Client: What chemical problem does this site on the ArpU-family phage transcriptional regulator from Terribacillus pose for a nanobody?

Consultant: It mixes oily leucines and phenylalanines with acidic and basic side chains, so a binder must cover nonpolar surface without stranding charges away from water. All structures and outcomes here are computed, and none is measured.

Client: The target sequence is: MLEYISKADRKIVRKSVEDLFERYRMAKFLGKAEEEFKPLIDAIYRLPEVEKKLVVAKYLSNESEYLADYQVYSYHFDPPISQVTYTKIRDRAFLKLALIFNLCPELDLLGEKGNV

The starting nanobody is: QVKLEESGGGLVQAGRSLRLSCAASEHLPFFYSMGWFRQAPGKERESVAVIETLGGSASYADSVKGRFTISRDNAKKTLYLQMNSLKPEDTAVYYCAARYSKYGRFTSWGQGTQVTVSS

Predicted starting complex, target first:
């Protein structure tokens, strides 16, 4: 899945999804997330369990900016997972979220155009 | 694909006001920023006003500062441009546009609405 997406494009996807989560956390602090971000929450809860666990632990809390990645892969997984495995899980979740919400419309994340 | 639809354009005398609206098919906080652009005949499309979703920070072209105000209503999924003290030089097709991230360009565009300012 991720192998055909360039390193530069994966970085754009990651930053775009992280920016979306920042907007979500602001909406949550303001008490508006359930109204404005319901589709995001619904999509997160359709993710495979390991992807959902990562996203919920790292990105949905207002404390997310103070929580390091190693704290998630060392303490929110039992047994702990490697940094490489953590990165793979995150990138897979983020690709799905970017596709669902069209966060990167100029990127061909499904490979529908790039093979011509 | 998000759809953006502008309304509120028309013919107006110089010195008068218009308010443009842009209805979006998606909740506005999903966009990193939204804006109004315009294109006069024979000219390149130019940025008029841009508003960021977080904090509501807005920027304006020098030619419209103090006269135009960008705003949004998240509940109605609508972006606005209040255009006061209109000048003939403001005559253009006005486009609503959205950008999904600060690392990309504006890629979602409305069809445009004509604003014509007569002397």
């Amino acid at each position: 899945m991720l192998e055909y997406i360039s390193k530069a494009d994966r970085k754009i996807v990651r930053k775009s999804v992280e920016d979306l989560f920042e907007r979500y956390r602001m909406a949550k602090f303001l008490g508006k997330a359930e109204e404005e971000f319901k589709p995001l929450i619904d999509a997160i809860y359709r993710l495979p369990e390991v992807e959902k666990k990562l996203v919920v632990a790292k990105y949905l809390s207002n404390e997310s900016e103070y929580l390091a990645d190693y704290q998630v892969y060392s303490y929110h997984f039992d047994p702990p997972i490697s940094q490489v495995t953590y990165t793979k899980i995150r990138d897979r979740a983020f690709l799905k979220l970017a596709l669902i919400f069209n966060l990167c419309p100029e990127l061909d994340l499904l490979g529908e155009k790039g093979n011509v | 694909q998000v759809k953006l639809e502008e309304s509120g354009g028309g013919l107006v005398q110089a010195g008068r006001s218009l308010r443009l609206s842009c209805a979006a098919s998606e909740h506005l906080p999903f966009f990193y920023s939204m804006g109004w652009f315009r294109q006069a005949p024979g000219k390149e499309r130019e940025s008029v006003a841009v508003i960021e979703t977080l904090g509501g920070s807005a920027s304006y072209a020098d030619s419209v500062k103090g006269r135009f105000t960008i705003s949004r209503d998240n509940a109605k999924k609508t972006l606005y441009l209040q255009m006061n003290s209109l000048k003939p030089e403001d005559t253009a097709v006005y486009y609503c546009a959205a950008r999904y991230s600060k690392y990309g360009r504006f890629t979602s565009w409305g069809q445009g609405t004509q604003v014509t300012v007569s002397s």

Numbering is sequential along each chain, with no antibody scheme. Binder Tyr32 in CDR1 grazes target Asp19 and Arg23, and binder Tyr103 in CDR3 rests against target Lys15. Any binding penalty from Y32T+Y103S?

Consultant: Yes, a large predicted penalty. The design has no reliable docked arrangement, so there are no new contacts to read. Losing two rings may remove needed packing, but neither substitution can be blamed individually.

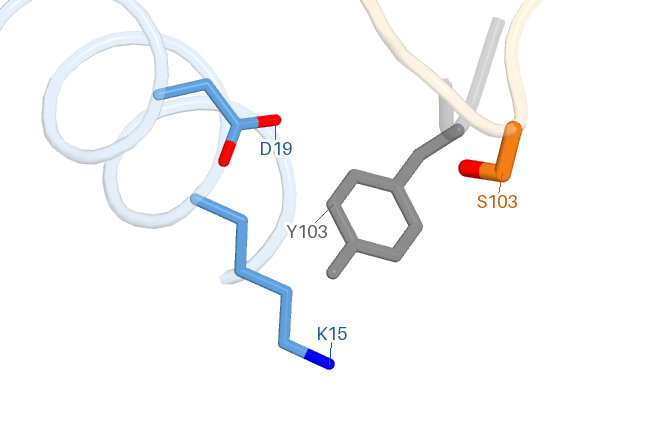
Y103S is laid onto the earlier design's pose near target Lys15 and Asp19, with the old side chain gray, the new one orange and target residues blue. In every panel, a dashed line is a polar contact in that particular model; the text goes by what most predictions agree on, which may be fewer bonds.

Client: In CDR1, the backbones of Pro29 and Phe30 hydrogen-bond to target Arg23, which binder Phe31 only brushes. The proline meets target Glu36 and Phe37, while Phe30 covers target Leu20, Phe37 and Phe101. How would P29A+F30L+F31L change the interaction?

Consultant: It is predicted to strengthen it, making this design the current lead. Binder Ala29 keeps the proline's contacts, Leu30 packs only against target Phe37, and all three backbones now bond to Arg23. Smaller side chains may let the loop settle around that arginine, though the substitutions share the credit.

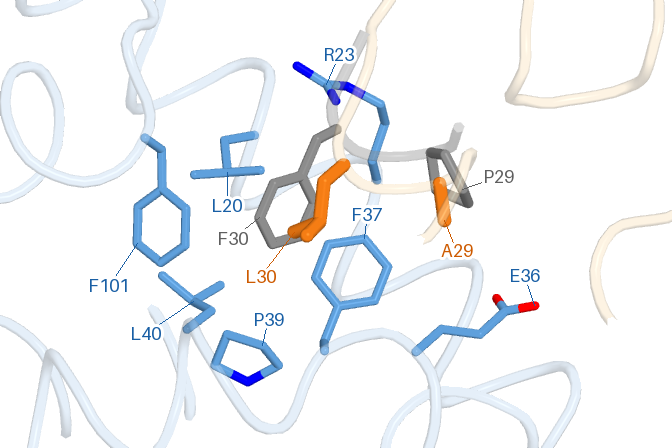
F30L and P29A are shown with target Leu20, Arg23, Glu36, Phe37 and Phe101.

Client: Binder Tyr100 in CDR3 lies against target Asn102 and Leu103, with its backbone bonded to target Arg23. What's the verdict on Y100G?

Consultant: Neutral. Predicted binding is about the same, and the current lead stays. Glycine gives up the packing but keeps the backbone bond, suggesting that the ring adds little here.

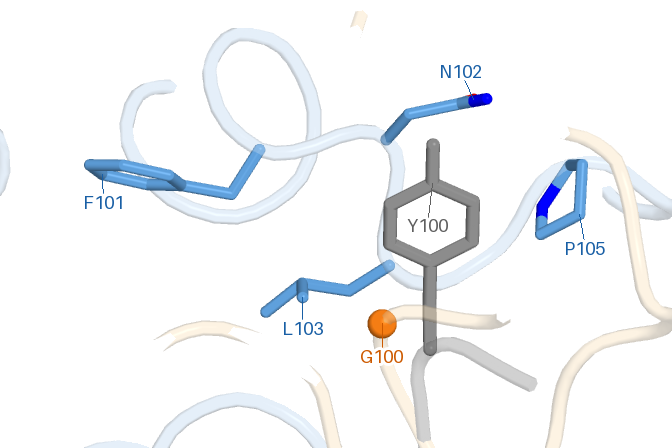
Y100G is shown beside target Phe101, Asn102, Leu103 and Pro105.

Client: Binder Leu30 touches target Phe37 and bonds through its backbone to target Arg23. Rate L30Y: helps, hurts, or neutral?

Consultant: It hurts predicted binding. Tyrosine keeps those contacts, reaches target Phe101 and hydrogen-bonds to the backbones of target Glu36 and Leu40, while binder Thr53 meets Arg23. However, binder Ala29 loses Glu36 and binder Leu31 loses its Arg23 bond. Accommodating the ring may cost more than the added contacts repay.

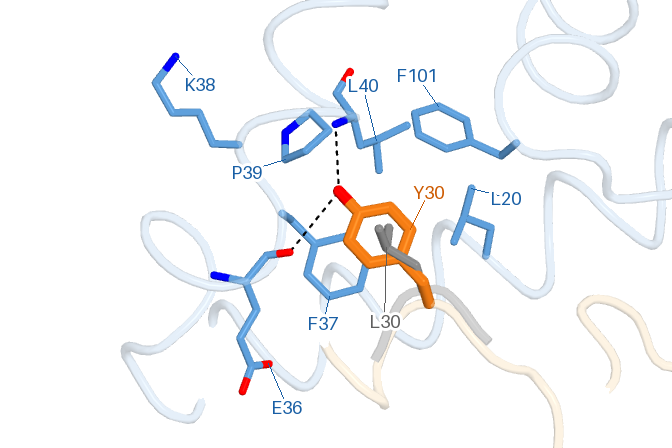
L30Y is shown among target Glu36, Phe37, Leu40 and Phe101.

Client: Binder Tyr103 leans on target Lys15. If the binder carried Y103D, would binding get stronger?

Consultant: No, it is predicted to weaken sharply. Aspartate hardly reaches Lys15 despite their opposite charges. Binder Tyr32 gains packing against target Arg23, but hydrogen bonds from binder Leu31 to Arg23 and binder Ser101 to target Ser16 disappear. The ring probably supplies a broad surface for the lysine that a short carboxylate cannot replace.

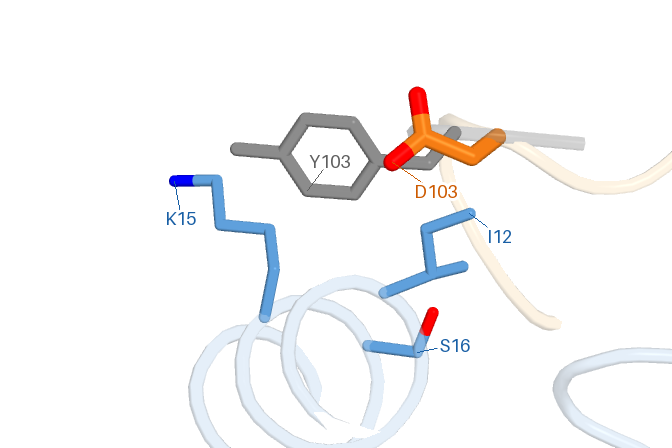
Y103D is shown near target Ile12, Lys15 and Ser16.

Client: Leu54 in CDR2 contacts target Arg23 and Met26. If L54V were adopted, would it be worth keeping?

Consultant: Yes, predicted binding improves, and this becomes the current lead. Valine keeps both contacts and adds target Ala27. Framework Asn74 now touches and hydrogen-bonds to target Glu36, while binder Tyr32 shifts its packing from target Asp19 to Arg23. The shorter side chain may let the nanobody sit closer to the helix.

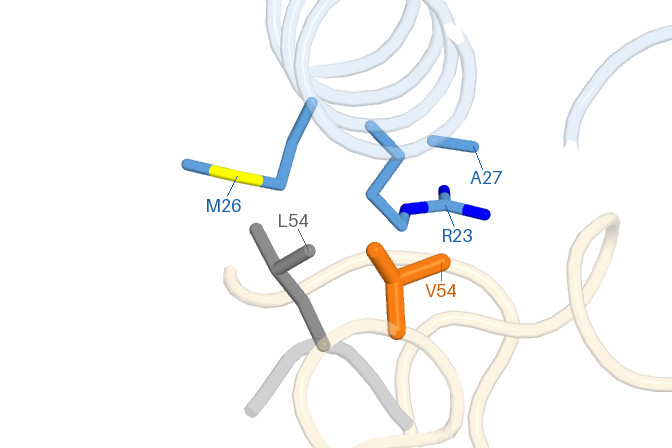
L54V is shown against target Arg23, Met26 and Ala27.

Client: Binder Leu31 now only skims target Arg23, while binder Tyr32 presses against it. Any binding penalty from L31F+Y32D?

Consultant: Yes, a heavy one in the prediction. Phe31 still makes little contact. Asp32 forms a salt bridge with Arg23 but also sits near negatively charged target Asp19. Binder Lys102 gains a bridge to Asp19, while packing on target Ala27 and Ser16 is lost. Repulsion between the aspartates is plausible, although L31F may contribute.

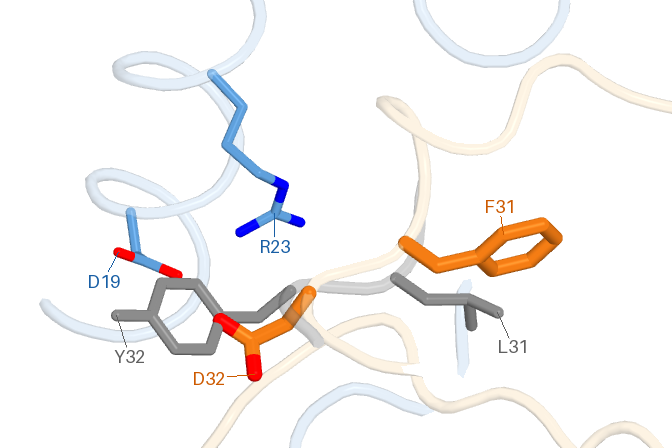
Y32D and L31F are shown with target Asp19 and Arg23.

Client: Binder Leu30 now touches target Phe37, Pro39 and Phe101, and binder Tyr100 touches target Asn102 and Leu103. Both backbones bond to target Arg23, and binder Ser101 bonds to target Ser16. How would L30P+Y100F+S101W change the interaction?

Consultant: It would be expected to weaken it greatly, and no dependable pose emerges. Proline could distort CDR1, or tryptophan could crowd the serine's space, but the effects cannot be separated.

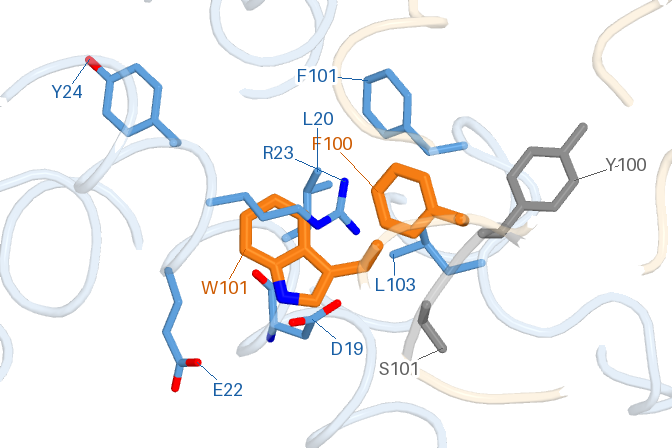
Y100F and S101W are laid onto the earlier design's pose near target Asp19, Arg23, Phe101 and Leu103.

Client: With binder Tyr32 against target Arg23, and binder Ser101 touching and bonding to target Ser16, what's the verdict on Y32H+S101N?

Consultant: Favourable: computed binding improves, and the pair enters the current lead. His32 stays against Arg23. Asn101 still touches Ser16 but now hydrogen-bonds to the backbone of target Leu103, and binder Lys102 gains a backbone bond to target Asp19. The longer amide may help span the target's helix and loop, though histidine could matter too.

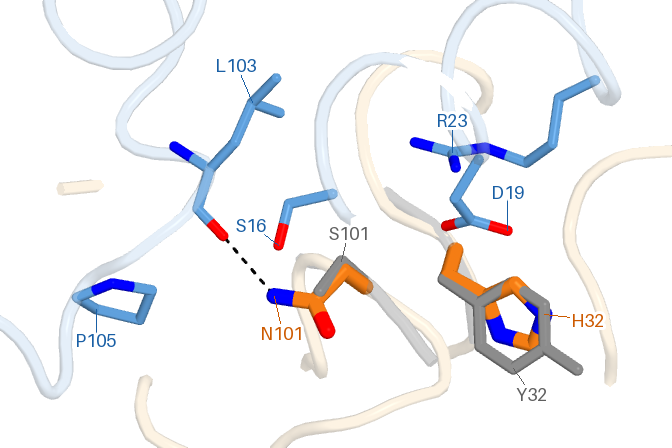
S101N and Y32H are shown with target Ser16, Asp19, Arg23 and Leu103.

Client: In CDR1, Glu26 grazes target Pro39, and His27 contacts target Glu36 and Pro39. Binder Val54 sits among target Arg23, Met26, Ala27 and Phe37. Does E26L+H27K+V54Y help, hurt, or do neither?

Consultant: It hurts modelled binding. Binder Leu26 finds no lasting contact, Lys27 keeps Pro39 and bonds to target Glu35's backbone, and Tyr54 adds packing and a hydrogen bond to Glu36. Meanwhile, binder Ala29 loses Glu36, and binder Leu30 and His32 lose their hold on Arg23. The bulky tyrosine may displace CDR1, but so might that loop's own substitutions.

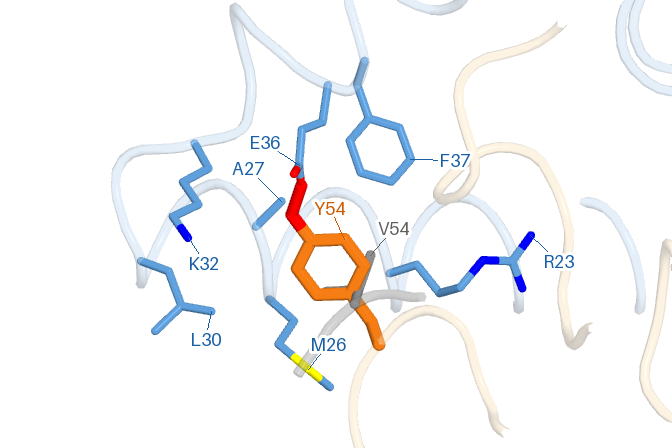
V54Y is shown among target Arg23, Met26, Ala27, Glu36 and Phe37.

Client: Arg105 in CDR3 engages target Glu106 through packing, a salt bridge and a backbone hydrogen bond. Would binding get stronger with R105G?

Consultant: No, predicted binding stays about the same, so the current lead keeps arginine. Glycine scarcely meets Glu106. Binder Ala29 also loses target Glu36, and binder Lys102 loses its bond to target Asp19. The contacts don't explain this tolerance, though water often competes well for surface charges.

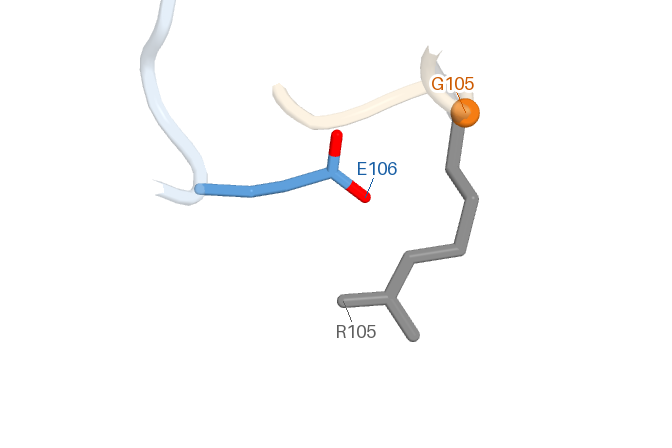
R105G is shown beside target Glu106.

Client: Binder Ala29 touches target Glu36 and Phe37 and bonds to target Arg23, which binder Leu31 brushes and binder His32 lies against. Would A29P+L31F+H32Y be worth keeping?

Consultant: No, predicted binding declines steeply. These three starting residues make much the same contacts as those they replace. Elsewhere, binder Val54 loses target Ala27, and binder Lys102 trades its backbone bond to target Asp19 and salt bridge with target Glu22 for a bridge to Asp19. The cost may be indirect, through how CDR1 seats the other loops.

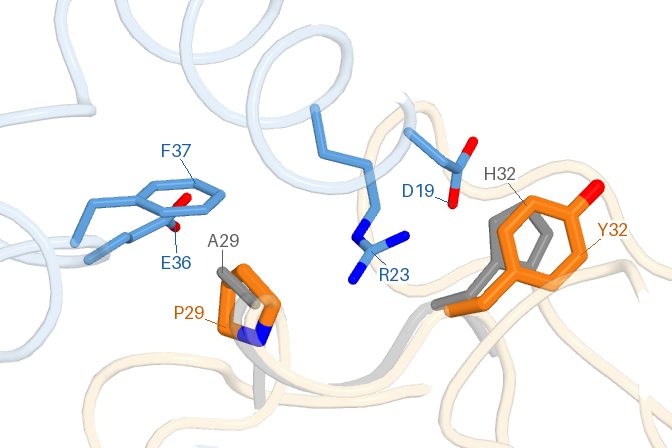
A29P and H32Y are shown with target Asp19, Arg23, Glu36 and Phe37.

Client: Binder Tyr100 now covers target Asn102, Leu103 and Pro105. Any binding penalty from Y100R?

Consultant: Yes, a penalty is predicted. Arginine retains that packing and even hydrogen-bonds to the backbones of target Phe101 and Asn102. Since glycine is tolerated in an earlier design, losing the ring is an unlikely cause. Drawing a charge out of water onto this uncharged patch seems likelier.

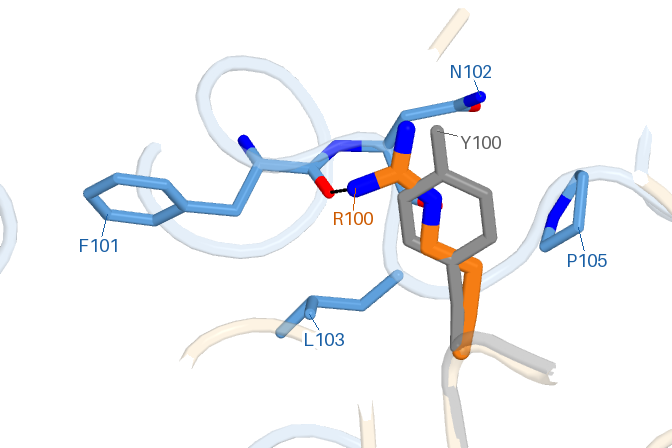
Y100R is shown against target Phe101, Asn102, Leu103 and Pro105.

Client: Binder His32, Tyr103 and Arg105 meet target Arg23, Lys15 and Glu106, respectively. How would H32I+Y103E+R105Y change the interaction?

Consultant: It is predicted to weaken it severely, leaving no trustworthy placement. Replacing Tyr103 with an acid echoes Y103D, which makes it a suspect without clearing the other substitutions.

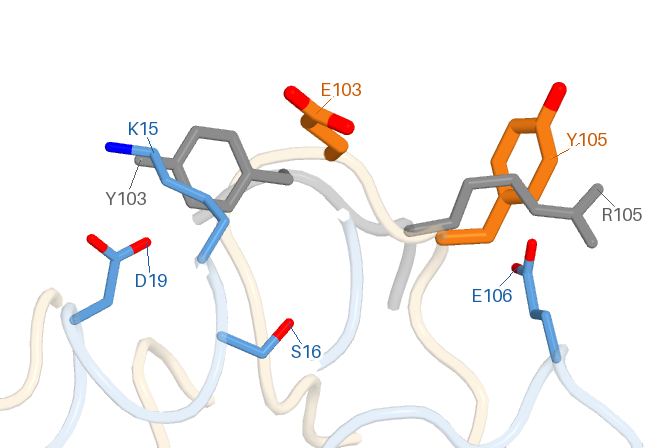
R105Y and Y103E are shown with target Lys15, Ser16, Asp19 and Glu106.

Client: Binder Leu30 occupies the patch around target Phe37, binder Tyr100 covers the loop around target Leu103, and binder Tyr103 meets target Lys15. What's the verdict on L30N+Y100N+Y103N?

Consultant: Unfavourable, with far weaker predicted binding and no convincing pose. Small polar amides probably cannot replace three largely nonpolar packing surfaces at once, though each one's share is unknown.

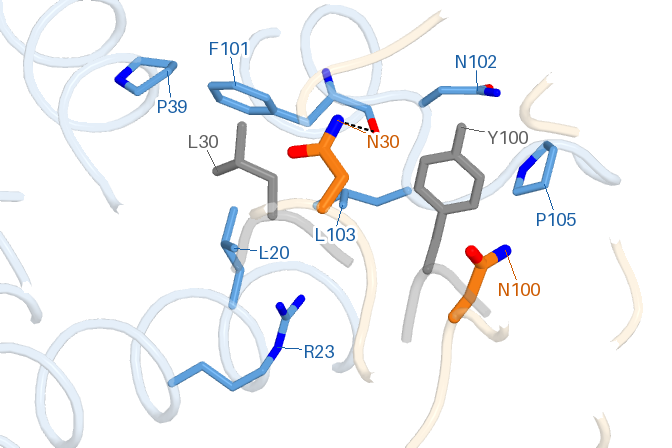
L30N and Y100N are shown near target Arg23, Pro39, Phe101 and Leu103.

Client: Binder Asn101 touches target Ser16 and bonds to target Leu103's backbone. How do you rate N101Y?

Consultant: It hurts predicted binding. Tyrosine spreads over target Lys15, Ser16 and Asp19 but forfeits the hydrogen bond. Binder Leu30, Val54 and Tyr100 also lose target Phe101, Phe37 and Pro105, respectively. A large ring here may tilt the nanobody away from its other contacts.

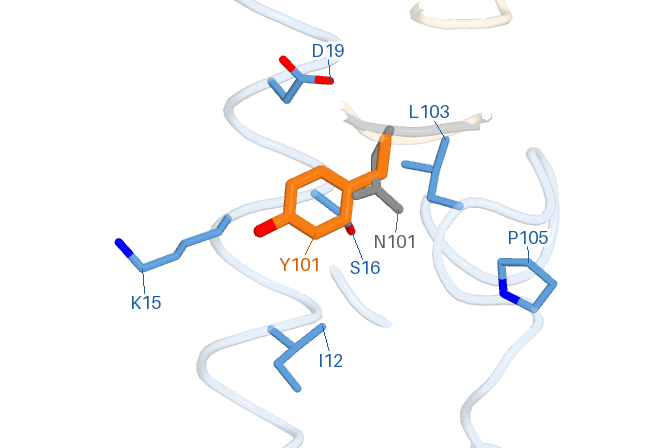
N101Y is shown among target Lys15, Ser16, Asp19 and Leu103.

Client: Binder Val54 nestles by target Met26 and Ala27, binder Tyr100 rests on the loop around target Leu103, and binder Gly104 skims target Glu106. Would binding get stronger with V54T+Y100F+G104P?

Consultant: No, it is expected to become much weaker. Binder Thr54 only grazes target Arg23, and binder Pro104 has no stable contact. Binder Phe100 touches target Phe101, Asn102 and Leu103, with a backbone bond to Arg23, while binder His32, Asn74 and Lys102 lose contacts. Threonine's hydroxyl may suit the oily patch poorly, or proline may bend CDR3, but neither is isolated.

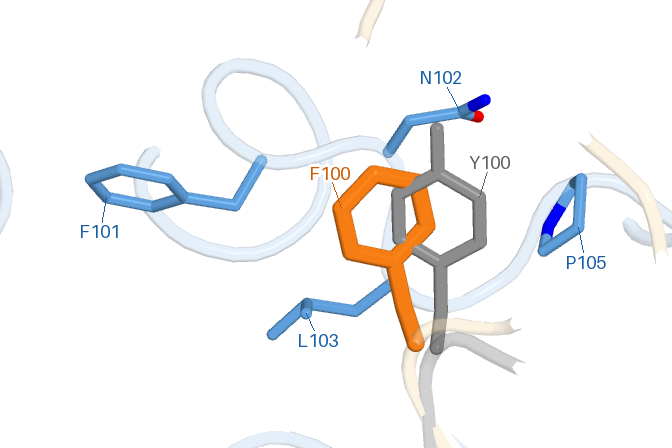
Y100F is shown beside target Phe101, Asn102, Leu103 and Pro105.

Client: Binder Leu30 contacts target Phe37, Pro39 and Phe101, binder Leu31 brushes target Arg23, and binder Tyr103 lies against target Lys15. Would L30I+L31F+Y103N be worth keeping?

Consultant: No, computed binding falls sharply, and the pose is too uncertain to interpret. That fits the other designs lacking Tyr103, although altered CDR1 packing could also contribute.

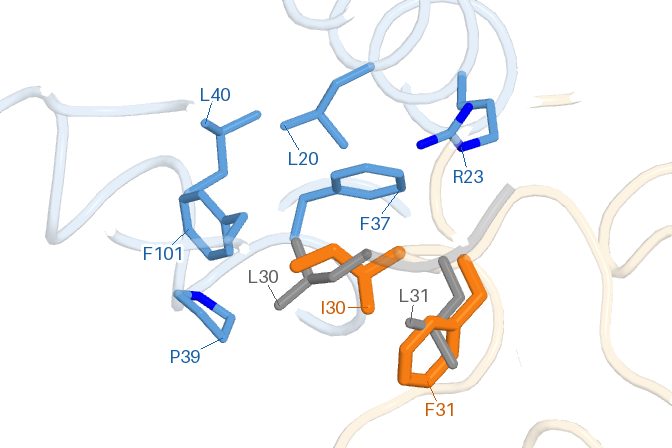
L30I and L31F are shown with target Arg23, Phe37, Pro39 and Phe101.

Client: Which design comes out best overall?

Consultant: The one carrying P29A+F30L+F31L+Y32H+L54V+S101N. Its predicted binding is far better than the starting nanobody's, and its interface is modelled with confidence.

Its sequence is: QVKLEESGGGLVQAGRSLRLSCAASEHLALLHSMGWFRQAPGKERESVAVIETVGGSASYADSVKGRFTISRDNAKKTLYLQMNSLKPEDTAVYYCAARYNKYGRFTSWGQGTQVTVSS

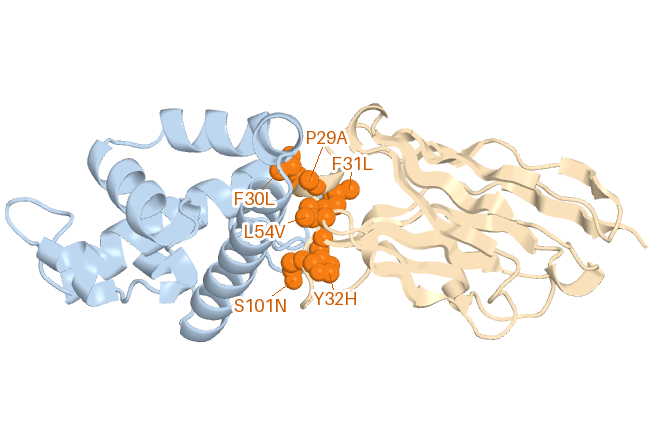
The whole final complex shows the target in pale blue and the binder in pale orange, with side chains that differ from the start as orange spheres.

Client: So what does this target want from a binder?

Consultant: The predictions favour a CDR1 that holds target Arg23 through the backbones of binder Ala29 and Leu30, with these modest nonpolar side chains around target Phe37. Binder Leu31 and His32 accompany them, though all four arrive in combined substitutions. At binder position 54, compact valine is preferred against target Met26 and Ala27.

In CDR3, they favour a small hydrogen-bonding residue at 101, with asparagine reaching target Leu103's backbone, and tyrosine at 103 against target Lys15. Binder positions 100 and 105 each tolerate glycine. The predictions argue against tyrosine at binder positions 30 and 101, arginine at 100, aspartate at 103 and, less certainly, an acid at 32. They favour side chains that leave the neighbouring loops seated over those that add contacts at their neighbours' expense.